# Mutating a minibinder against a Blautia LpdD-like protein

The target was an LpdD-like chaperone-like domain-containing protein from Blautia, possibly just one domain of it.

Target sequence: MERYREIERTLLGRKITARICFLDEGINVILTGGDKSHIGAVSGRVPGQDPADLELPGHREGVLAREWAGKLSKAWRTPVWVECGIHYENLDKEGISRVLETCGEMLEEILDKGQKEDWYQQQV

Starting binder, 91 residues: GSSDDDLFIVERTFPDPDGDSIFFYAVLDDDMSPEEAKRAAEAAFDRHLRLLEVSGDPDLNEENVAERRRKAEQFKEIVAREVEERRRAAQ

Co-folded model of the target and the binder:
């Protein structure tokens, strides 16, 4: 049985959206936004197994994919796969920091709400 | 993107004997002093603890927080060193 949650923020006039699919076993997250939607990085975290990461050259989203996959996998003790692509045209370093900070707040909200509202029920 | 050539990210995963990984990252630039880089690393530690707290993680206890603080001190030295090395390489 598949369940969906979606959260978003507006930053620099564009949306950043996290789409979370809760599966009977595991979680998939698509984190995209900005001026151009795409996938620049993918991370998988499976409890007890080595990390799996793939990142397109020149993209910085890898740190987000790695953090989200790790934190969500630890919190829910389940395999987590994160696909991430966030792109803004002409982003300076302050803008990059704001993107990362906004995504950090989104992750915090997911972990907080997910725990308090029992978003995930792992199959027994 | 390629919108800022001076900006870089330092990240580190520290092994946890109990099987979990401790992950930090900091956003830095070539103009930062070592002290500014250490402050960025301290903010990463604060965020790491906040995420454990909001998730209700059972690892949020005195002993595990102390372990994460020790790793955060190592991370501070790592980012300070990275900023120095990047500034030297850019000369």
């Amino acid at each position: 049985m598949e369940r969906y949650r979606e959260i978003e923020r507006t930053l620099l006039g564009r949306k950043i959206t996290a789409r979370i699919c809760f599966l009977d076993e595991g979680i998939n997250v698509i984190l995209t936004g900005g001026d151009k939607s795409h996938i620049g990085a993918v991370s998988g975290r499976v409890p007890g197994q080595d990390p799996a990461d793939l990142e397109l050259p020149g993209h910085r989203e890898g740190v987000l994919a790695r953090e989200w996959a790790g934190k969500l996998s630890k919190a829910w003790r389940t395999p987590v796969w994160v696909e991430c692509g966030i792109h803004y045209e002409n982003l300076d370093k302050e803008g990059i920091s704001r993107v990362l900070e906004t995504c950090g707040e989104m992750l915090e909200e997911i972990l907080d709400k997910g725990q308090k509202e029992d978003w995930y029920q792992q199959q027994v | 993107g390629s919108s800022d050539d001076d900006l870089f990210i330092v990240e580190r995963t520290f092994p946890d004997p109990d099987g979990d990984s401790i992950f930090f990252y900091a956003v830095l630039d070539d103009d930062m002093s070592p002290e500014e880089a250490k402050r960025a690393a301290e903010a990463a530690f604060d965020r790491h603890l906040r995420l454990l707290e909001v998730s209700g993680d059972p690892d949020l206890n005195e002993e595990n927080v102390a372990e994460r603080r020790r790793k955060a001190e190592q991370f501070k030295e790592i980012v300070a060193r990275e900023v120095e090395e990047r500034r030297r390489a850019a000369q």

Every structure and effect on binding here came from a computer model's assessment of the interface, and none was measured.

The binder laid two strands and a helix against a mostly helical surface. On the strands, L7 met target K93 and I96, while I9, E11, F23 and Y25 covered target V63, R66 and E67. The first helix ran across target K71, E108, L111 and D112, with binder L51 in the middle. Binder D20, D57 and D59 formed salt bridges with target K74.

Each variant was built on the best design so far, called the parent, and compared with it.

## G1A, D4K and R50E

Binder G1 had no stable contact, D4 grazed the target, and R50 on the first helix formed a salt bridge with target E108. In the prediction, these mutations appeared to impair binding severely.

A1 and K4 made no lasting contact, while E50 put a negative charge beside target E108. Turning attraction into repulsion was the likeliest cause.

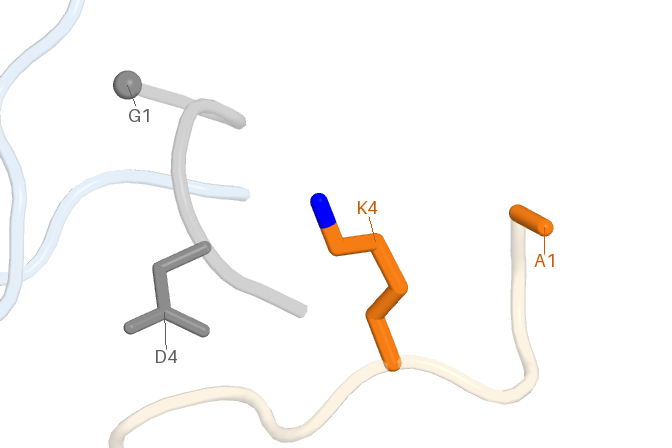
D4K and G1A, with the old binder laid onto the new pose; old side chains are gray, new ones orange, and target residues, when close enough to draw, blue. Only one of the repeated predictions is pictured each time, with dashes for its possible hydrogen bonds; the text follows the consensus of the predictions, so the two can differ.

## D20H, V27P and R50Q

On the second strand, D20 paired with target K74 and V27 brushed target S97 and L100; R50 paired with target E108. The model classed this variant as strongly affinity-reducing.

H20 touched target K74 without a salt bridge, P27 met target L100, and Q50 lost contact. Either lost charge pair could have mattered, as could proline's poor fit in strands.

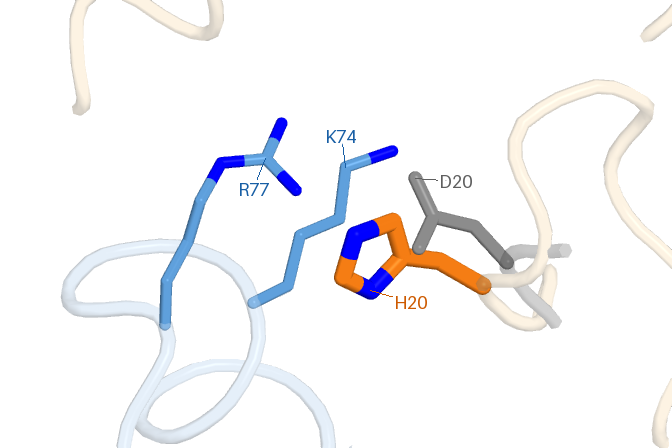
D20H with target K74 and R77.

## H48Q and V54I

On the first helix, H48 hydrogen-bonded to target K71 and V54 rested against target E108 and D112. The prediction was that these mutations probably left the binder holding far less tightly.

Q48 kept the hydrogen bond, and I54 reached target L111 as binder S55 lost it. Those contacts hardly explained so large a drop.

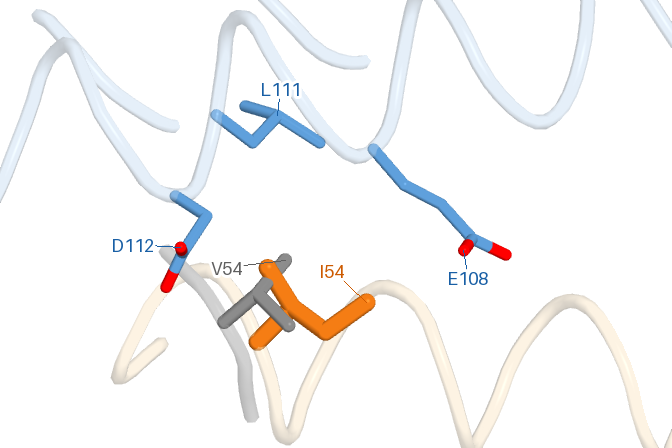
V54I with target E108, L111 and D112.

## E11D and F23I

Strand residue E11 formed a salt bridge with target R66, and F23 covered target V63, R66 and E67. With both mutations, predicted binding came out weaker than the parent's.

D11 kept the bridge and touched target V63, which I23 no longer reached. Binder D18 replaced D20 in pairing with target K74. A side chain branched near the backbone may have substituted poorly for the broad ring.

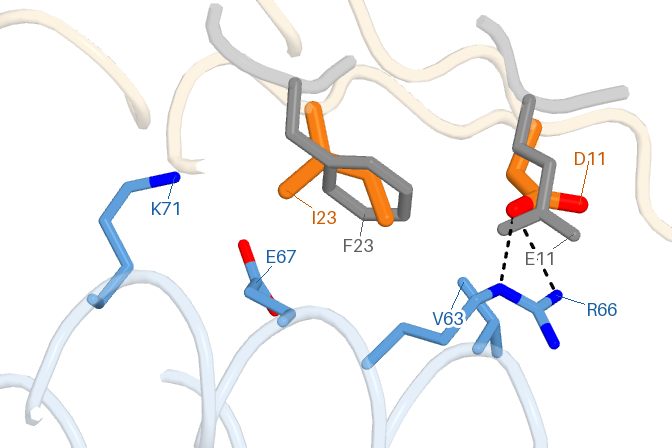
F23I and E11D with target V63, R66, E67 and K71.

## D4A, F23L and V54A

Binder D4 skimmed target R60 and nearby residues, F23 covered the patch around target V63, and V54 met target E108 and D112. The modelled interaction was essentially unaffected.

A4 made a backbone hydrogen bond to target R60, and A54 kept valine's partners. Binder L23 and I9 both lost target V63, suggesting that this loss could be tolerated or offset.

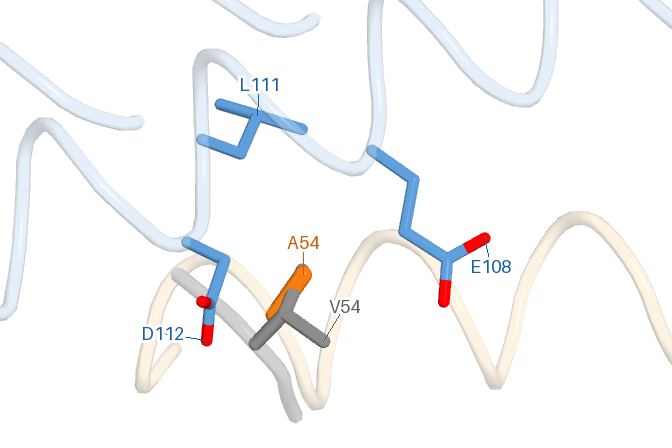
V54A with target E108, L111 and D112.

## D4S and V54I

Loop residue D4 touched the target only lightly, while V54 lay against target E108 and D112. Predicted affinity stood level with the parent's.

S4 had no stable partner, I54 again took over target L111 from binder S55, and binder R47 gained target G104 and E108. Tolerance of V54I here pointed to H48Q as the earlier problem, without isolating it.

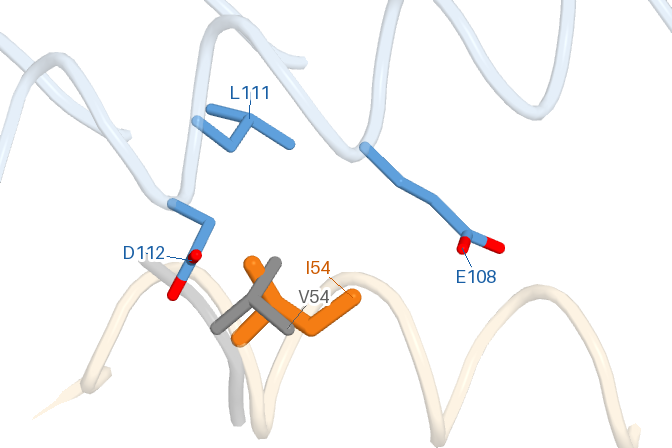
V54I beside target E108, L111 and D112.

## S21E and N64G

Neither S21 on the binder's second strand nor N64 on its second helix had a lasting target contact. In the model, this pair appeared to improve binding, and the variant replaced the starting design as parent.

E21 lay against target R45 and formed a salt bridge, while G64 stayed off the interface. The longer, negative side chain probably helped by reaching an unused positive charge, though N64G may have contributed.

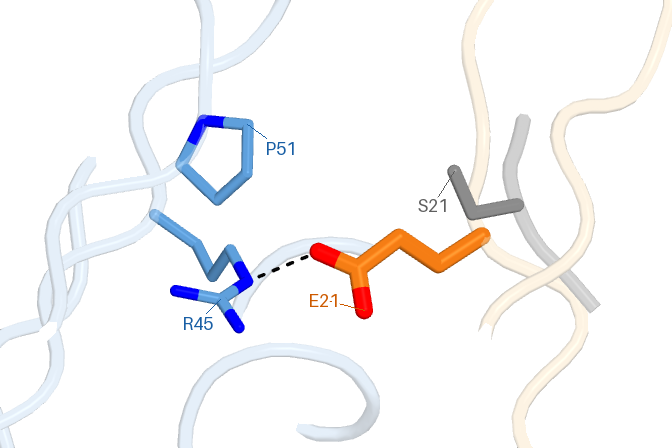
S21E with target R45 and P51.

## F23L, V54A and S55A

Binder F23 spanned target V63, R66 and E67, while V54 and S55 together covered target E108, L111 and D112. The computed verdict was affinity-neutral.

A54 added a backbone-to-backbone hydrogen bond with target D112, A55 kept target L111, and polar contacts formed elsewhere. However, L23 retained only target R66, so gains and losses may have cancelled.

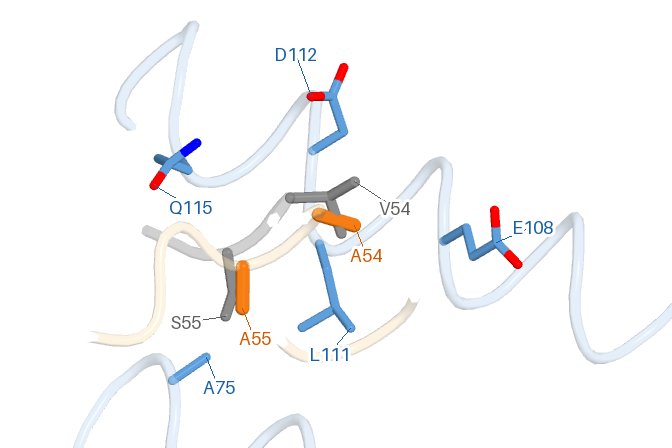
V54A and S55A with target A75, E108, L111, D112 and Q115.

## S3P and A43K

In this parent, neither loop residue S3 nor helix residue A43 steadily touched the target. The mutations probably left binding just as tight, according to the model.

Both replacements also stayed clear, which fitted the result, although binder R47 gained a hydrogen bond to the backbone of target G104.

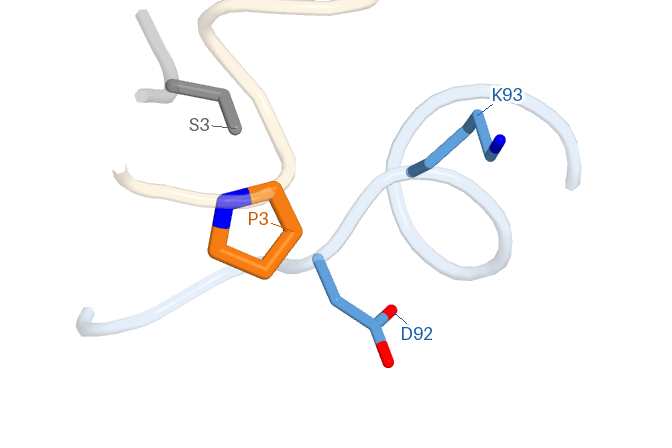
S3P with target D92 and K93, the old binder laid onto the new pose.

## F23V and S55N

Binder F23 lay across target V63, R66 and E67, and S55 touched target L111. With these mutations, computed binding came out far weaker than the parent's.

V23 lost all stable contact, and N55 shifted to target A75. Valine was plausibly too short for a patch that leucine could still partly reach, though the bulkier asparagine may also have hurt.

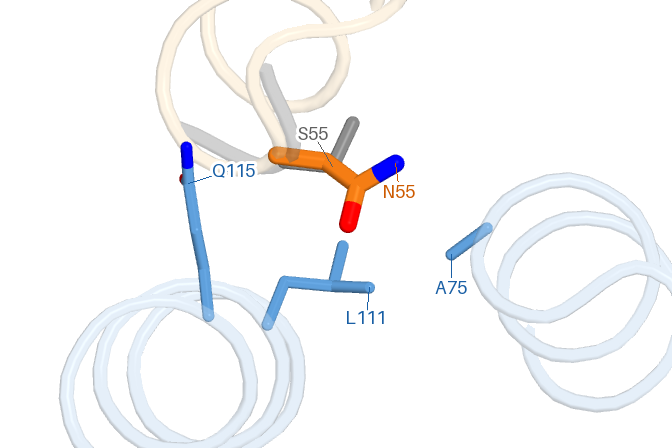
S55N with target A75, L111 and Q115.

## L7I and S55A

First-strand L7 sat against target K93 and I96, and S55 against target L111. The predicted interaction was about unchanged.

Both replacements kept those partners, and binder V54 also reached target L111. Serine's hydroxyl seemed unnecessary beside that nonpolar side chain.

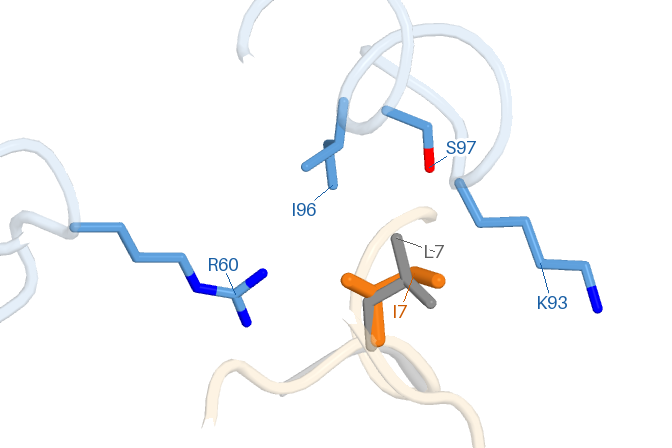
L7I with target R60, K93, I96 and S97.

## D18N and V54A

Loop residue D18 had no regular partner, while V54 met target E108 and D112. Expected affinity stood level with the parent's.

N18 stayed unengaged and A54 kept the same neighbours. Binder D20 paired with target R77 and binder L51 reached target L107, without evident benefit.

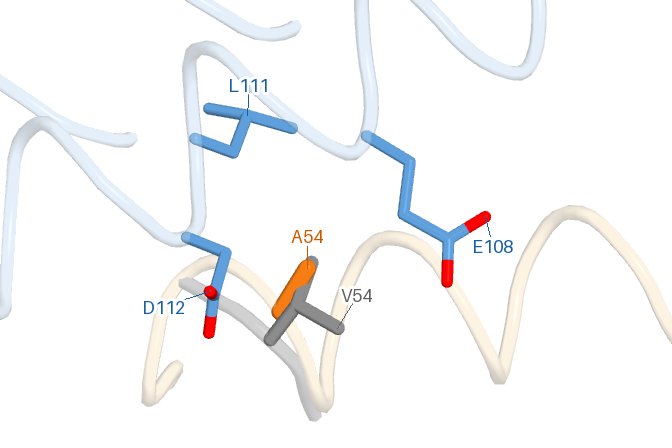
V54A beside target E108, L111 and D112.

## P17S, V54A and S55A

Loop residue P17 lay off the interface, while V54 and S55 covered target E108, L111 and D112. Together, the mutations appeared to improve predicted binding, and all three passed into the new parent.

S17 made no stable contact. A54 touched all three target residues, and its backbone hydrogen-bonded to target Q115 and the backbone of target D112. A55 kept target L111, while binder D20 lost its bridge to target K74.

Small, helix-favoring alanines may have let the helix settle closer. Yet the same pair had been neutral alongside F23L, so either that mutation masked a gain or P17S contributed here.

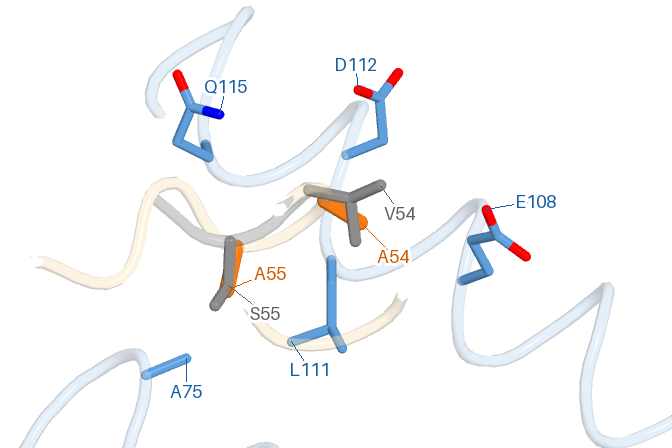
V54A and S55A beside target A75, E108, L111, D112 and Q115.

## L7I, A41G and L52M

Binder L7 touched target K93 and I96, while A41 and L52 on the first helix had no stable partners. The prediction classed the variant as affinity-neutral.

I7 added target D92 and a backbone hydrogen bond to target R60. G41 stayed clear, M52 grazed target K71, and binder A54 lost its bond to target Q115. Contacts seemed to have been traded without net gain.

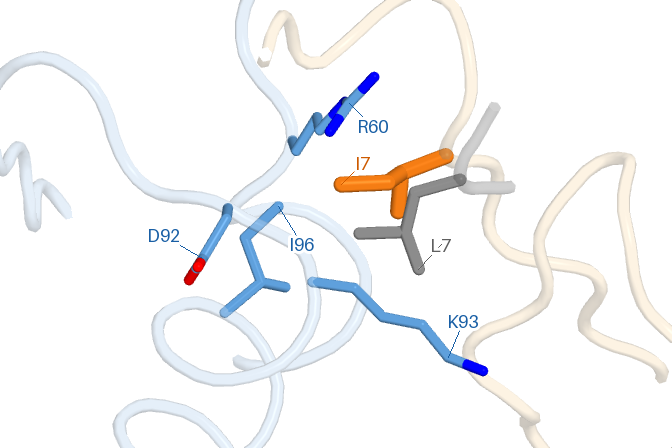
L7I with target R60, D92, K93 and I96.

## D4A, F23L and L60Y

Binder D4 now paired with target R60 and touched target I96. F23 covered its usual patch, and loop residue L60 was unengaged. As modelled, the variant probably bound just as tightly.

A4 swapped the salt bridge for a backbone hydrogen bond, L23 kept only target R66, and Y60 found no partner. A new hydrogen bond from binder Y25 to target E67 may have compensated.

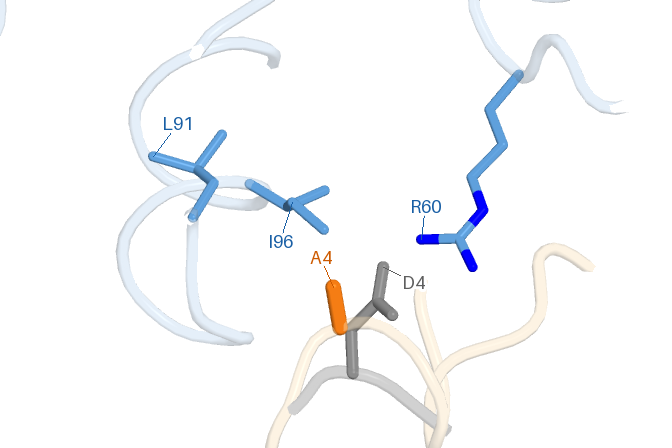
D4A with target R60, L91 and I96.

## L7I, L52M and V79A

Of these binder residues, only L7 had steady partners, target K93 and I96; L52 and V79 sat on separate helices. Predicted binding came out about equal to the parent's.

I7 again added target D92, M52 brushed target K71, and A79 stayed away. Binder Y25 gained target L100, but the extra contacts apparently added little.

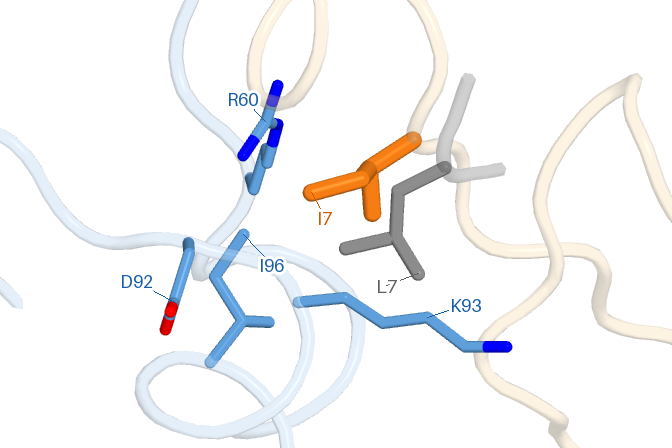
L7I beside target R60, D92, K93 and I96.

## D31E, E62P and E63A

Binder D31, in a loop, and E62 and E63, on the second helix, all lay outside the interface. The computed interaction was essentially unaffected.

Their replacements stayed outside too. Binder R50 lost its salt bridge with target E108, suggesting that this parent did not depend on it.

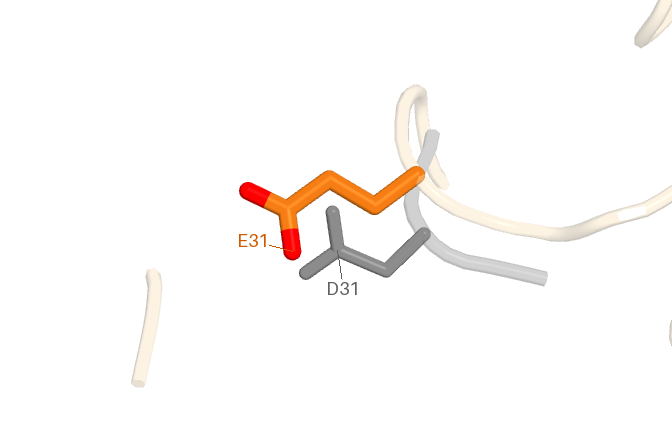
D31E, with no target residue close enough to draw.

## The resulting design

The best design carried P17S, S21E, V54A, S55A and N64G. Its predicted binding was far better than the starting design's, and its interface was modelled with confidence.

Final sequence: GSSDDDLFIVERTFPDSDGDEIFFYAVLDDDMSPEEAKRAAEAAFDRHLRLLEAAGDPDLNEEGVAERRRKAEQFKEIVAREVEERRRAAQ

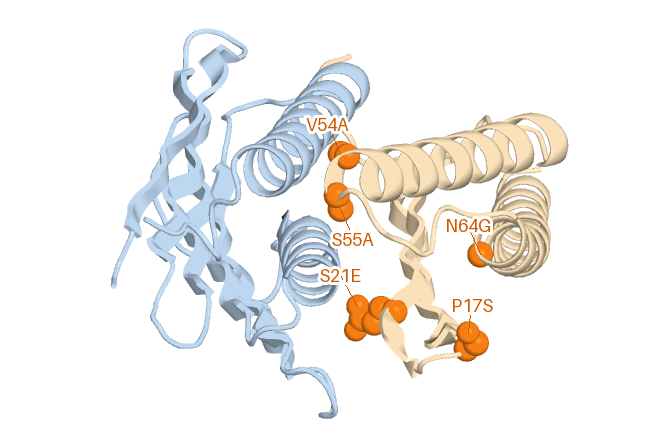
The final complex, with the target pale blue, the binder pale orange and the mutated side chains as orange spheres.

## What this target wants

The predictions favored a nonpolar centre ringed by complementary charges. Binder L7, I9, F23, Y25 and L51 supplied much of the packing, although I9, Y25 and L51 were never varied. Position 7 accepted isoleucine, and position 23 did best with phenylalanine or leucine. Alanines at 54 and 55 suited the surface around target L111 and D112, but came with a gain only alongside P17S.

At the rim, the predictions favored glutamate at binder position 21, facing target R45. The best design also kept acidic side chains near target R60, R66, K74, R77 and K93, while binder R47, H48 and R50 met target E67, K71 and E108 respectively.

Since mutations came in groups, individual blame remained an inference. The predictions argued against valine or isoleucine at binder position 23, glutamine at 48, and glutamate or glutamine at 50. D20H, S55N and a strand proline at 27 also deserved caution, having appeared only in variants predicted to bind far more weakly.